Researcher: The target is 7,8-dihydroneopterin aldolase from Halanaerobium.

Target sequence: MKNSIALNEMIFYAYHGVRECEKEQGQRFILNFKAEVDFEAAAVNDDLNKTVSYSEVYKVIRKIVEGNKYDLLESLAYKIICDLFTEFSLLDEIEIEVKKPMVPIPGILSSASVKMSRRRTEVEQNA

Starting minibinder: MTREEAEQILANFYKHMLKDVEYKVEVQGEDKQEAFDEVLEGLIKMFEEEEWFDEVLEEVGEKAEGVPKSVLRRLLRARRRRRR

This is the structural model for those sequences.
């Protein structure tokens, strides 16, 4: 991505997961968003109408994360990408990472994660 | 698994548990003790089917650096209930 906006380490409490305890108790999820945006005109002219508001992106992401219960983090990431393309016409490519800090394995790690990246054309082709 | 490895694994899970509690208290406005008990019960339920977690608890016994004794006691009590 040449020109991008990003929202890093967004923390939400949600109920995604295949395990019943995850669906009942919930846990923190940490999300990273990055998207390609041609904001040259906005930068040159100091014009907020020519770029994408990261506060508005955050609101959309929050609504999806907190308003759904997916079994798979892949499905959550896919839904976020699709809805962001629908809501923000200036986004050409979106990368979403969904991190799960509480991983039930015998190890010492910060998180497990799913990372998904799509161009707008990939989503509109019903891939 | 060594005792030191088991202590580090358990302390790591406790640290993540505390971050969940912190979120529930600071962002969602929950009572601290209620959030703590709720999150700890969730942790117990998540690991009750994990044989590796029983191995961790066996290695650390009644004391583990980085984990309060009261928390470890609750984890050990939950393990005893499952073994019946």
């Amino acid at each position: 991505m040449k020109n991008s906006i990003a929202l890093n380490e967004m923390i939400f409490y949600a109920y995604h997961g295949v395990r019943e305890c995850e669906k009942e108790q919930g846990q923190r999820f940490i999300l990273n968003f990055k998207a390609e945006v041609d904001f040259e005109a906005a930068a040159v002219n100091d014009d907020l109408n020519k770029t994408v508001s990261y506060s508005e992106v955050y609101k959309v992401i929050r609504k999806i994360v907190e308003g759904n219960k997916y079994d798979l983090l892949e499905s959550l990431a896919y839904k976020i990408i699709c809805d962001l393309f629908t809501e923000f016409s200036l986004l050409d490519e979106i990368e979403i990472e969904v991190k799960k800090p509480m991983v039930p394995i015998p190890g010492i790690l910060s998180s497990a994660s799913v990372k998904m990246s799509r161009r707008r054309t990939e989503v509109e082709q019903n891939a | 698994m060594t005792r030191e490895e088991a202590e580090q694994i358990l302390a790591n899970f406790y640290k993540h548990m505390l971050k969940d509690v912190e979120y529930k208290v600071e962002v969602q406005g929950e009572d601290k003790q209620e959030a703590f008990d709720e999150v700890l019960e969730g942790l117990i339920k998540m690991f009750e089917e994990e044989e590796w977690f029983d191995e961790v608890l066996e290695e650390v016994g009644e004391k583990a650096e980085g984990v309060p004794k009261s928390v470890l006691r609750r984890l050990l009590r939950a393990r005893r209930r499952r073994r019946r």

Modeller: All structures and binding effects here are computed predictions, with no experimental test behind them.

Researcher: Would you expect I9K/K45H to help this binder engage the target?

Modeller: No, it should greatly hinder engagement. Binder I9, in helix 1, rests against target P106 and G107, a patch that probably suits hydrocarbon better than charge. Binder K45 only grazes the target, but the variant has no reliable pose to separate the effects.

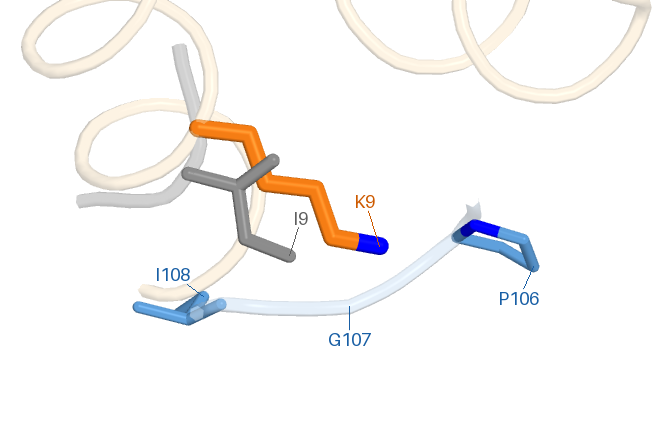
I9K beside target P106, G107 and I108, with the old side chain gray, the new one orange and target residues blue. Here and below, any dashes link polar atoms that lie close in one sampled model; the text goes by what most predictions agree on, which may be fewer bonds.

Researcher: Would the binder bind better or worse after H16I/M46Y?

Modeller: Better, by prediction, so this becomes the reference. Binder I16 stays against target P101 and M102 but loses histidine's hydrogen bond to L109. In helix 2, Y46 keeps methionine's contacts and adds hydrogen bonds to target E22, K100 and the M102 backbone. A hydroxyl-tipped ring plausibly suits this partly polar site, though either change could contribute.

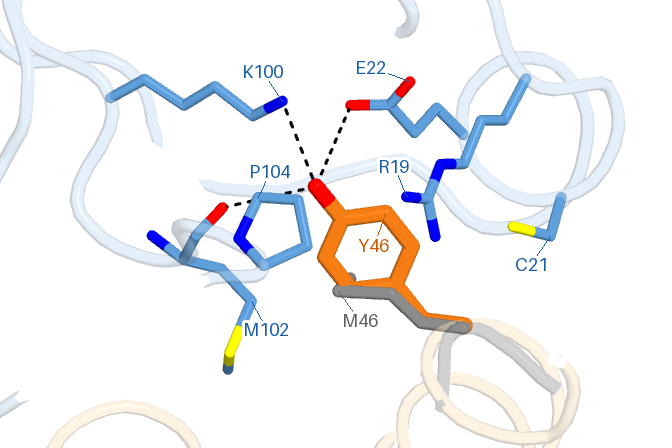
M46Y among target R19, C21, E22, K100, M102 and P104.

Researcher: Does D20R/E50W give better affinity than the reference has?

Modeller: No, far poorer predicted affinity, with no dependable pose. Binder D20 and the loop residue E50 form salt bridges with target R28 and R19, respectively. Both acids disappear, and the new arginine may repel target R28.

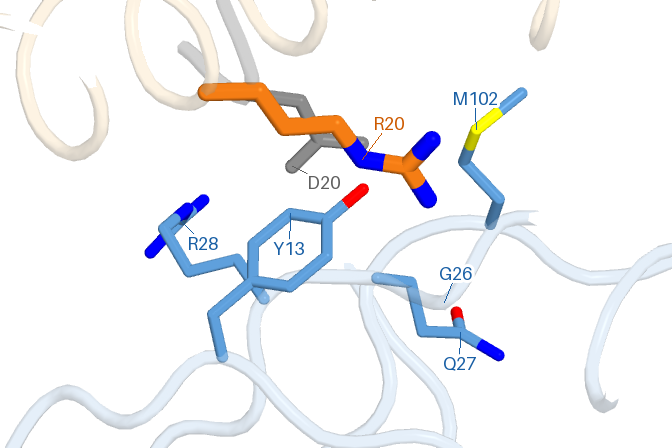
D20R near target Y13, Q27 and R28.

Researcher: Is binding lost with F13K/F47Y?

Modeller: No, a gain is predicted, and both changes carry forward. Binder K13 trades phenylalanine's packing against target M102 and V103 for hydrogen bonds to the I105 and G107 backbone. Binder Y47 still touches target M102 and bonds to the V103 backbone. Together they appear to satisfy exposed polar groups along an otherwise greasy loop.

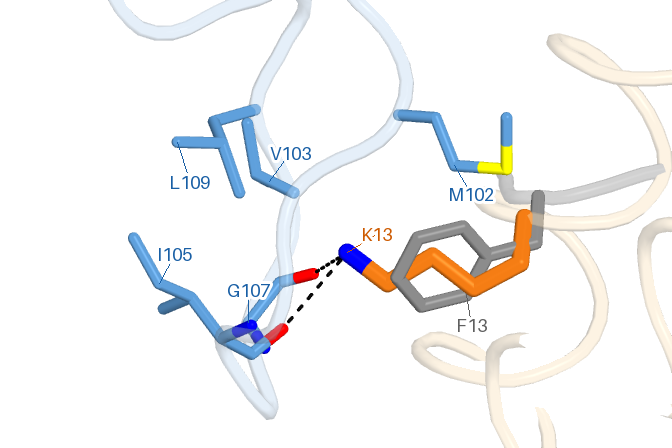
F13K beside target M102, V103, I105 and G107.

Researcher: I need a binder at least as good as the reference. Does Y46A/E50T clear that bar?

Modeller: No, it is predicted to fall far short. Alanine keeps the backbone bond to target R19 and contact with C21, but cannot reach K100 or M102. Threonine gives up the salt bridge to target R19. Both losses probably matter.

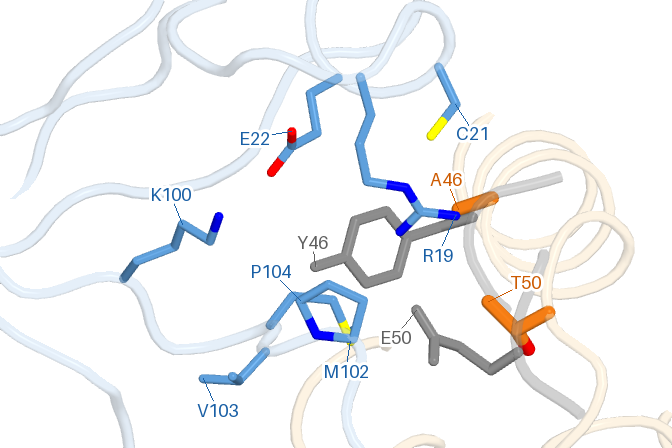
Y46A/E50T with target R19, C21, K100, M102 and P104.

Researcher: Should V39H/W52M help the binder engage?

Modeller: No, it should hinder engagement badly. Binder H39 gains hydrogen bonds to target Y13 and Q25. In helix 3, however, W52 covers target P104, I105 and P106, and methionine misses I105. The broad ring may fit those prolines better than a flexible chain.

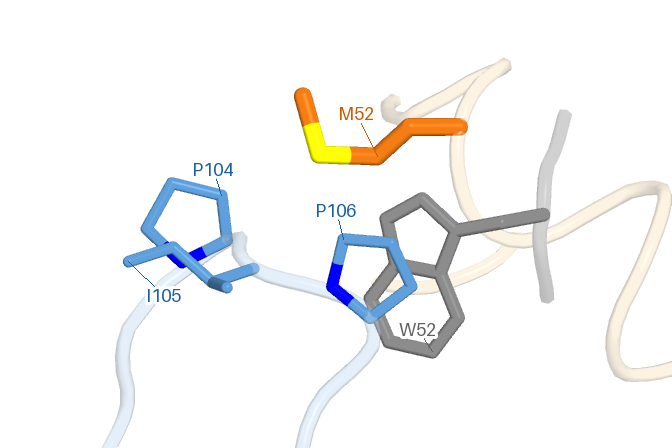
W52M against target P104, I105 and P106.

Researcher: Is binding better or worse after I9M/K24G?

Modeller: Much worse, according to the prediction. Binder M9 retains isoleucine's partners, but G24 loses contact with target Y13, and binder D20 loses its bond to the target R28 backbone. Glycine might also loosen helix 1.

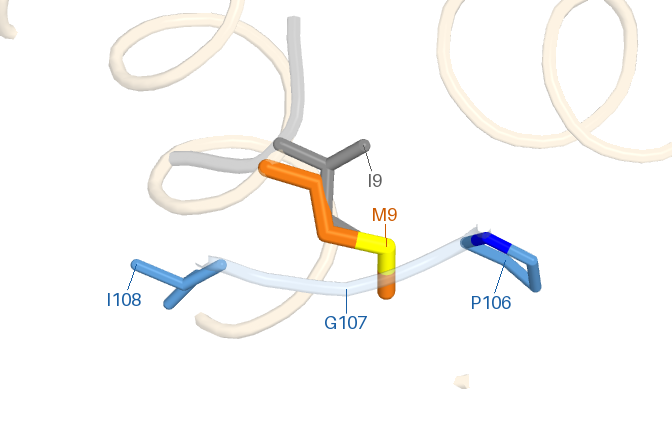
I9M beside target P106, G107 and I108.

Researcher: Does Q8G/K19G improve on the reference's affinity?

Modeller: Yes, predicted affinity is better, making this the new reference. Side-chain packing against target I108 and R28 dwindles, while the backbones of binder G19 and I16 now hydrogen-bond to R28. Removing lysine may let that arginine approach without a competing positive charge, although neither change is tested alone.

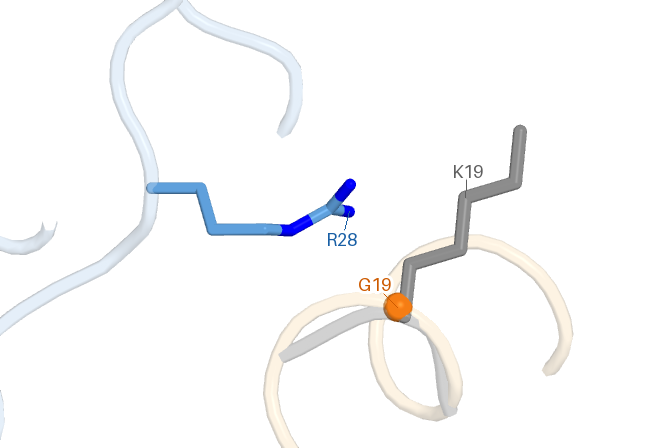
K19G next to target R28.

Researcher: Does D20L/Y46Q cost any binding?

Modeller: Yes, modelled binding declines sharply, and no convincing pose emerges. Leucine cannot reproduce binder D20's salt bridge and hydrogen bond with target R28. Glutamine lacks the ring that binder Y46 lays against target M102 through P104.

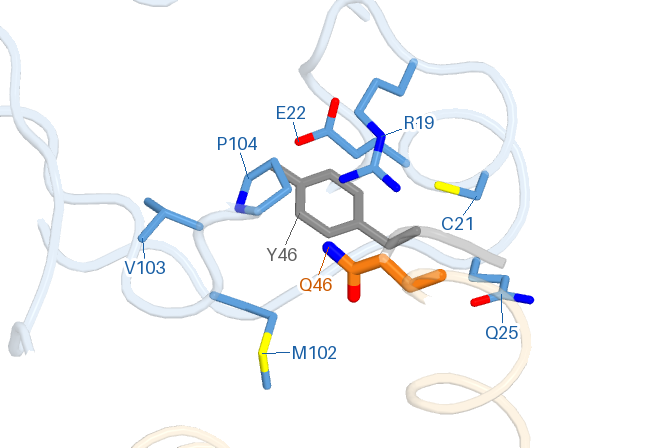
Y46Q among target R19, C21, E22, M102 and P104.

Researcher: Is K13T/E50R at least as good as the reference?

Modeller: No, it should fall well short. Threonine seems too short to reach the backbone of target I105 and G107. Binder R50 still touches target P104, but puts positive charge beside target R19, replacing a salt bridge with likely repulsion.

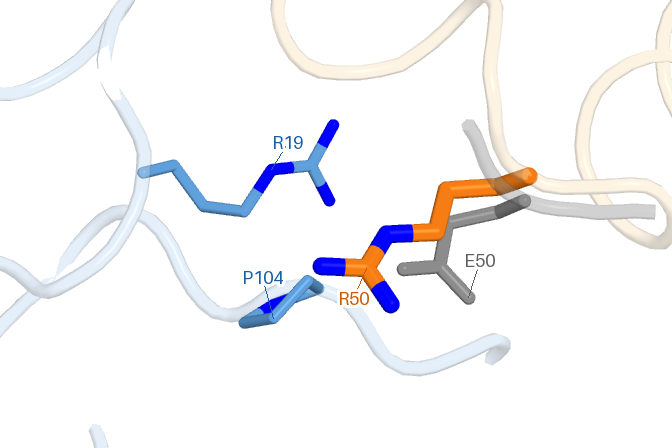
E50R beside target R19 and P104.

Researcher: Would you expect I16W/Y23Q to aid engagement?

Modeller: No, I expect a large setback. Binder W16 adds contact with target S110 and a bond to the L109 backbone, but Q23 loses tyrosine's packing against the target strand at I11 and F12. Binder G19 also releases target R28. Those losses may outweigh the additions.

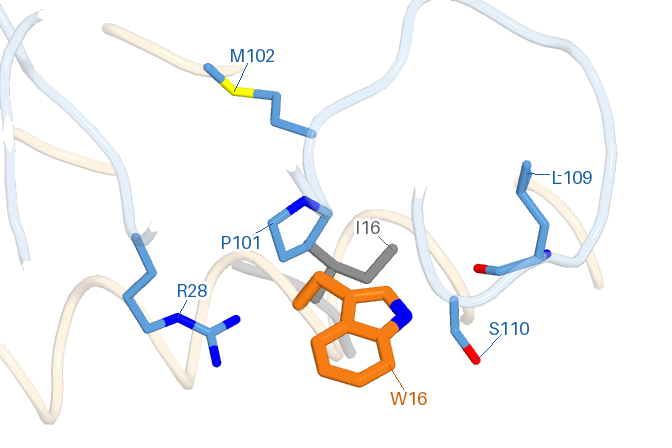
I16W with target R28, P101, L109 and S110.

Researcher: Would N12V/W52S bind better or worse?

Modeller: Far worse in the prediction, with its placement uncertain. Valine cannot make binder N12's side-chain hydrogen bond to the target L109 backbone, and serine is probably too small to cover target P104 through P106.

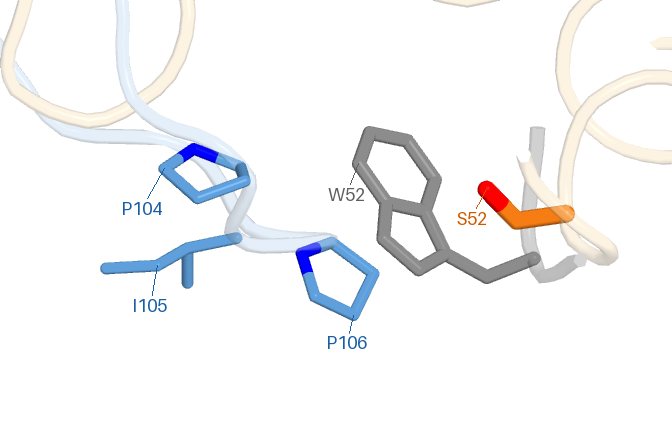
W52S laid onto the reference pose, by target P104, I105 and P106.

Researcher: Does G8Q/W52Y offer better affinity than the reference?

Modeller: No, computed affinity is much poorer. Binder Q8 regains target I108, and Y52 keeps tryptophan's partners, so local contacts don't explain it. Elsewhere, binder G19 loses its bond to target R28, and binder Y46 its bonds to target R19 and K100, suggesting a shifted fit.

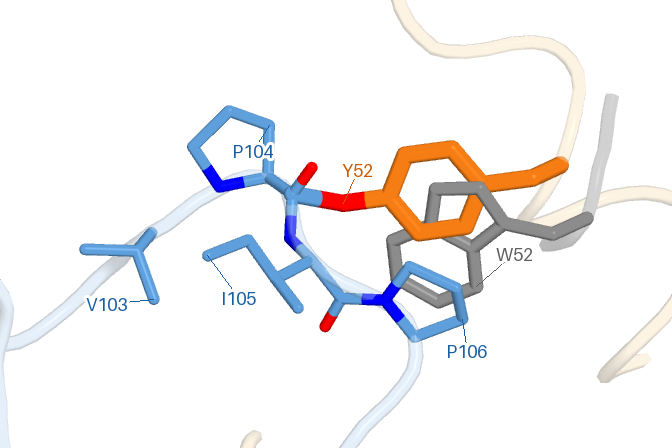
W52Y alongside target V103 through P106.

Researcher: Is binding lost with G19E/Y46M?

Modeller: Yes, predicted binding drops steeply. Binder E19 gains a salt bridge to target R28, but binder I16 and D20 lose hydrogen bonds to it. Methionine at binder position 46 keeps only target R19 and C21, again suggesting that tyrosine's reach matters.

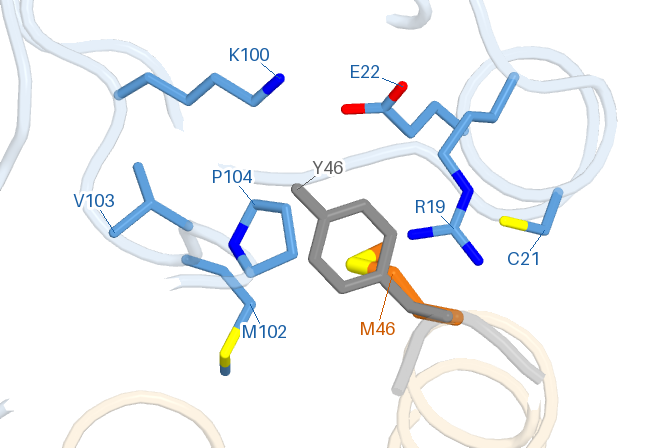
Y46M among target R19, C21, E22, K100 and M102.

Researcher: Does Y46L/E50P meet the bar the reference sets?

Modeller: No, it is expected to miss widely, and has no trustworthy pose. Leucine is hydrophobic but lacks tyrosine's ring and hydroxyl. Proline removes the charge facing target R19 and may distort the binder's loop.

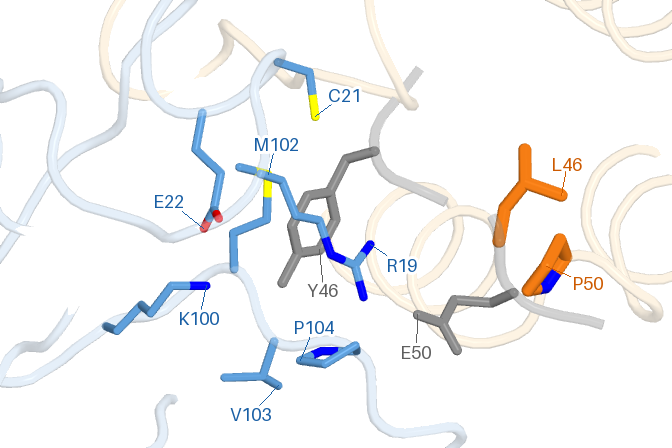
Y46L/E50P overlaid on the reference pose, near target R19, K100, M102 and P104.

Researcher: Would I9N/E38A help the binder engage?

Modeller: No, it should hinder engagement severely, leaving the pose unresolved. Binder E38 only brushes target Q25, so the likelier cause is putting polar asparagine against target P106 and G107, though the pairing leaves that unproven.

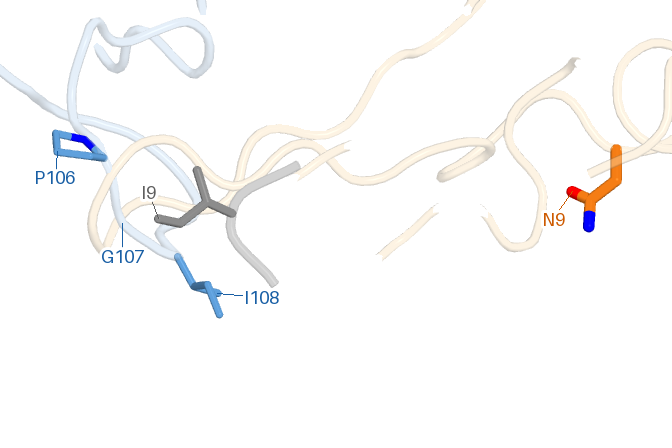
I9N placed on the reference pose, beside target P106, G107 and I108.

Researcher: Better or worse with K13I/Q28I?

Modeller: Worse, as modelled. Binder I28 gains packing against target Y13, but I13 makes no lasting contact. As with threonine, losing lysine's bonds to the target I105 and G107 backbone is a plausible cost.

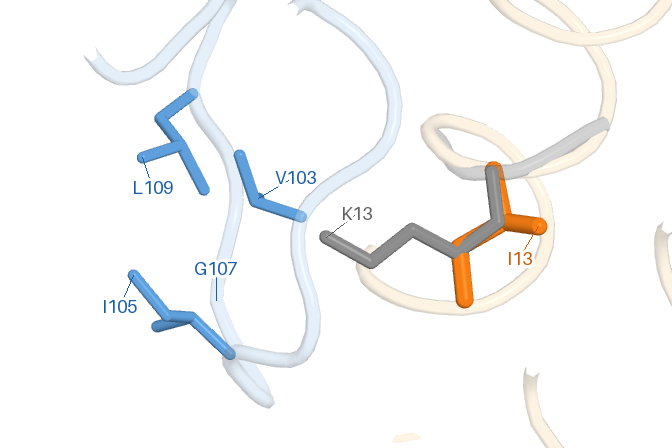
K13I near target V103, I105, G107 and L109.

Researcher: Does K45L/E50R give better affinity than the reference?

Modeller: No, poorer predicted affinity. Binder position 45 only skims target C21 either way. Arginine again confronts target R19, and binder Y46 and Y47 lose their packing against target V103. Charge reversal is the likelier culprit.

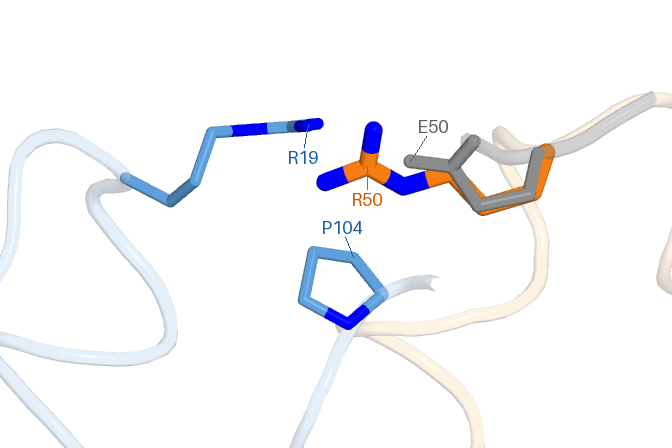
E50R with target R19 and P104.

Researcher: Which design is best overall?

Modeller: The one carrying Q8G/F13K/H16I/K19G/M46Y/F47Y. It is predicted to bind far better than the start, with a confidently modelled interface.

Final sequence: MTREEAEGILANKYKIMLGDVEYKVEVQGEDKQEAFDEVLEGLIKYYEEEEWFDEVLEEVGEKAEGVPKSVLRRLLRARRRRRR

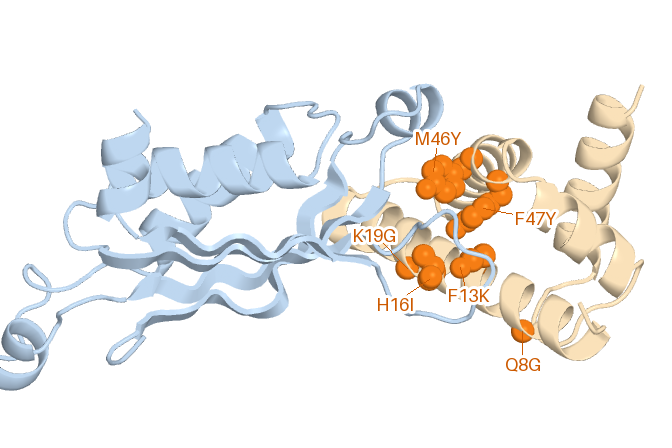
The final complex, with the target pale blue, the binder pale orange and side chains differing from the start as orange spheres.

Researcher: What does this target want from a binder?

Modeller: The predictions favor covering the target loop from P101 to L109 while hydrogen-bonding to its backbone. Binder I9, I16 and W52 supply the nonpolar cover, and N12, K13 and Y47 supply donors with enough reach. Tyrosine at binder position 46 does both, spanning from that loop to target C21 and E22.

They also favor acids at binder positions 20 and 50, facing target R28 and R19, and glycine at 19, where the binder's backbone meets target R28. Binder Y23 lays a ring along target I11 through Y13, with the long chain of binder K24 alongside.

Designs fare worse in the predictions when they remove or reverse those acids, shorten binder K13, put polar residues at 9, or replace Y23, Y46 or W52. Because the changes come in pairs, each single-position preference remains an inference.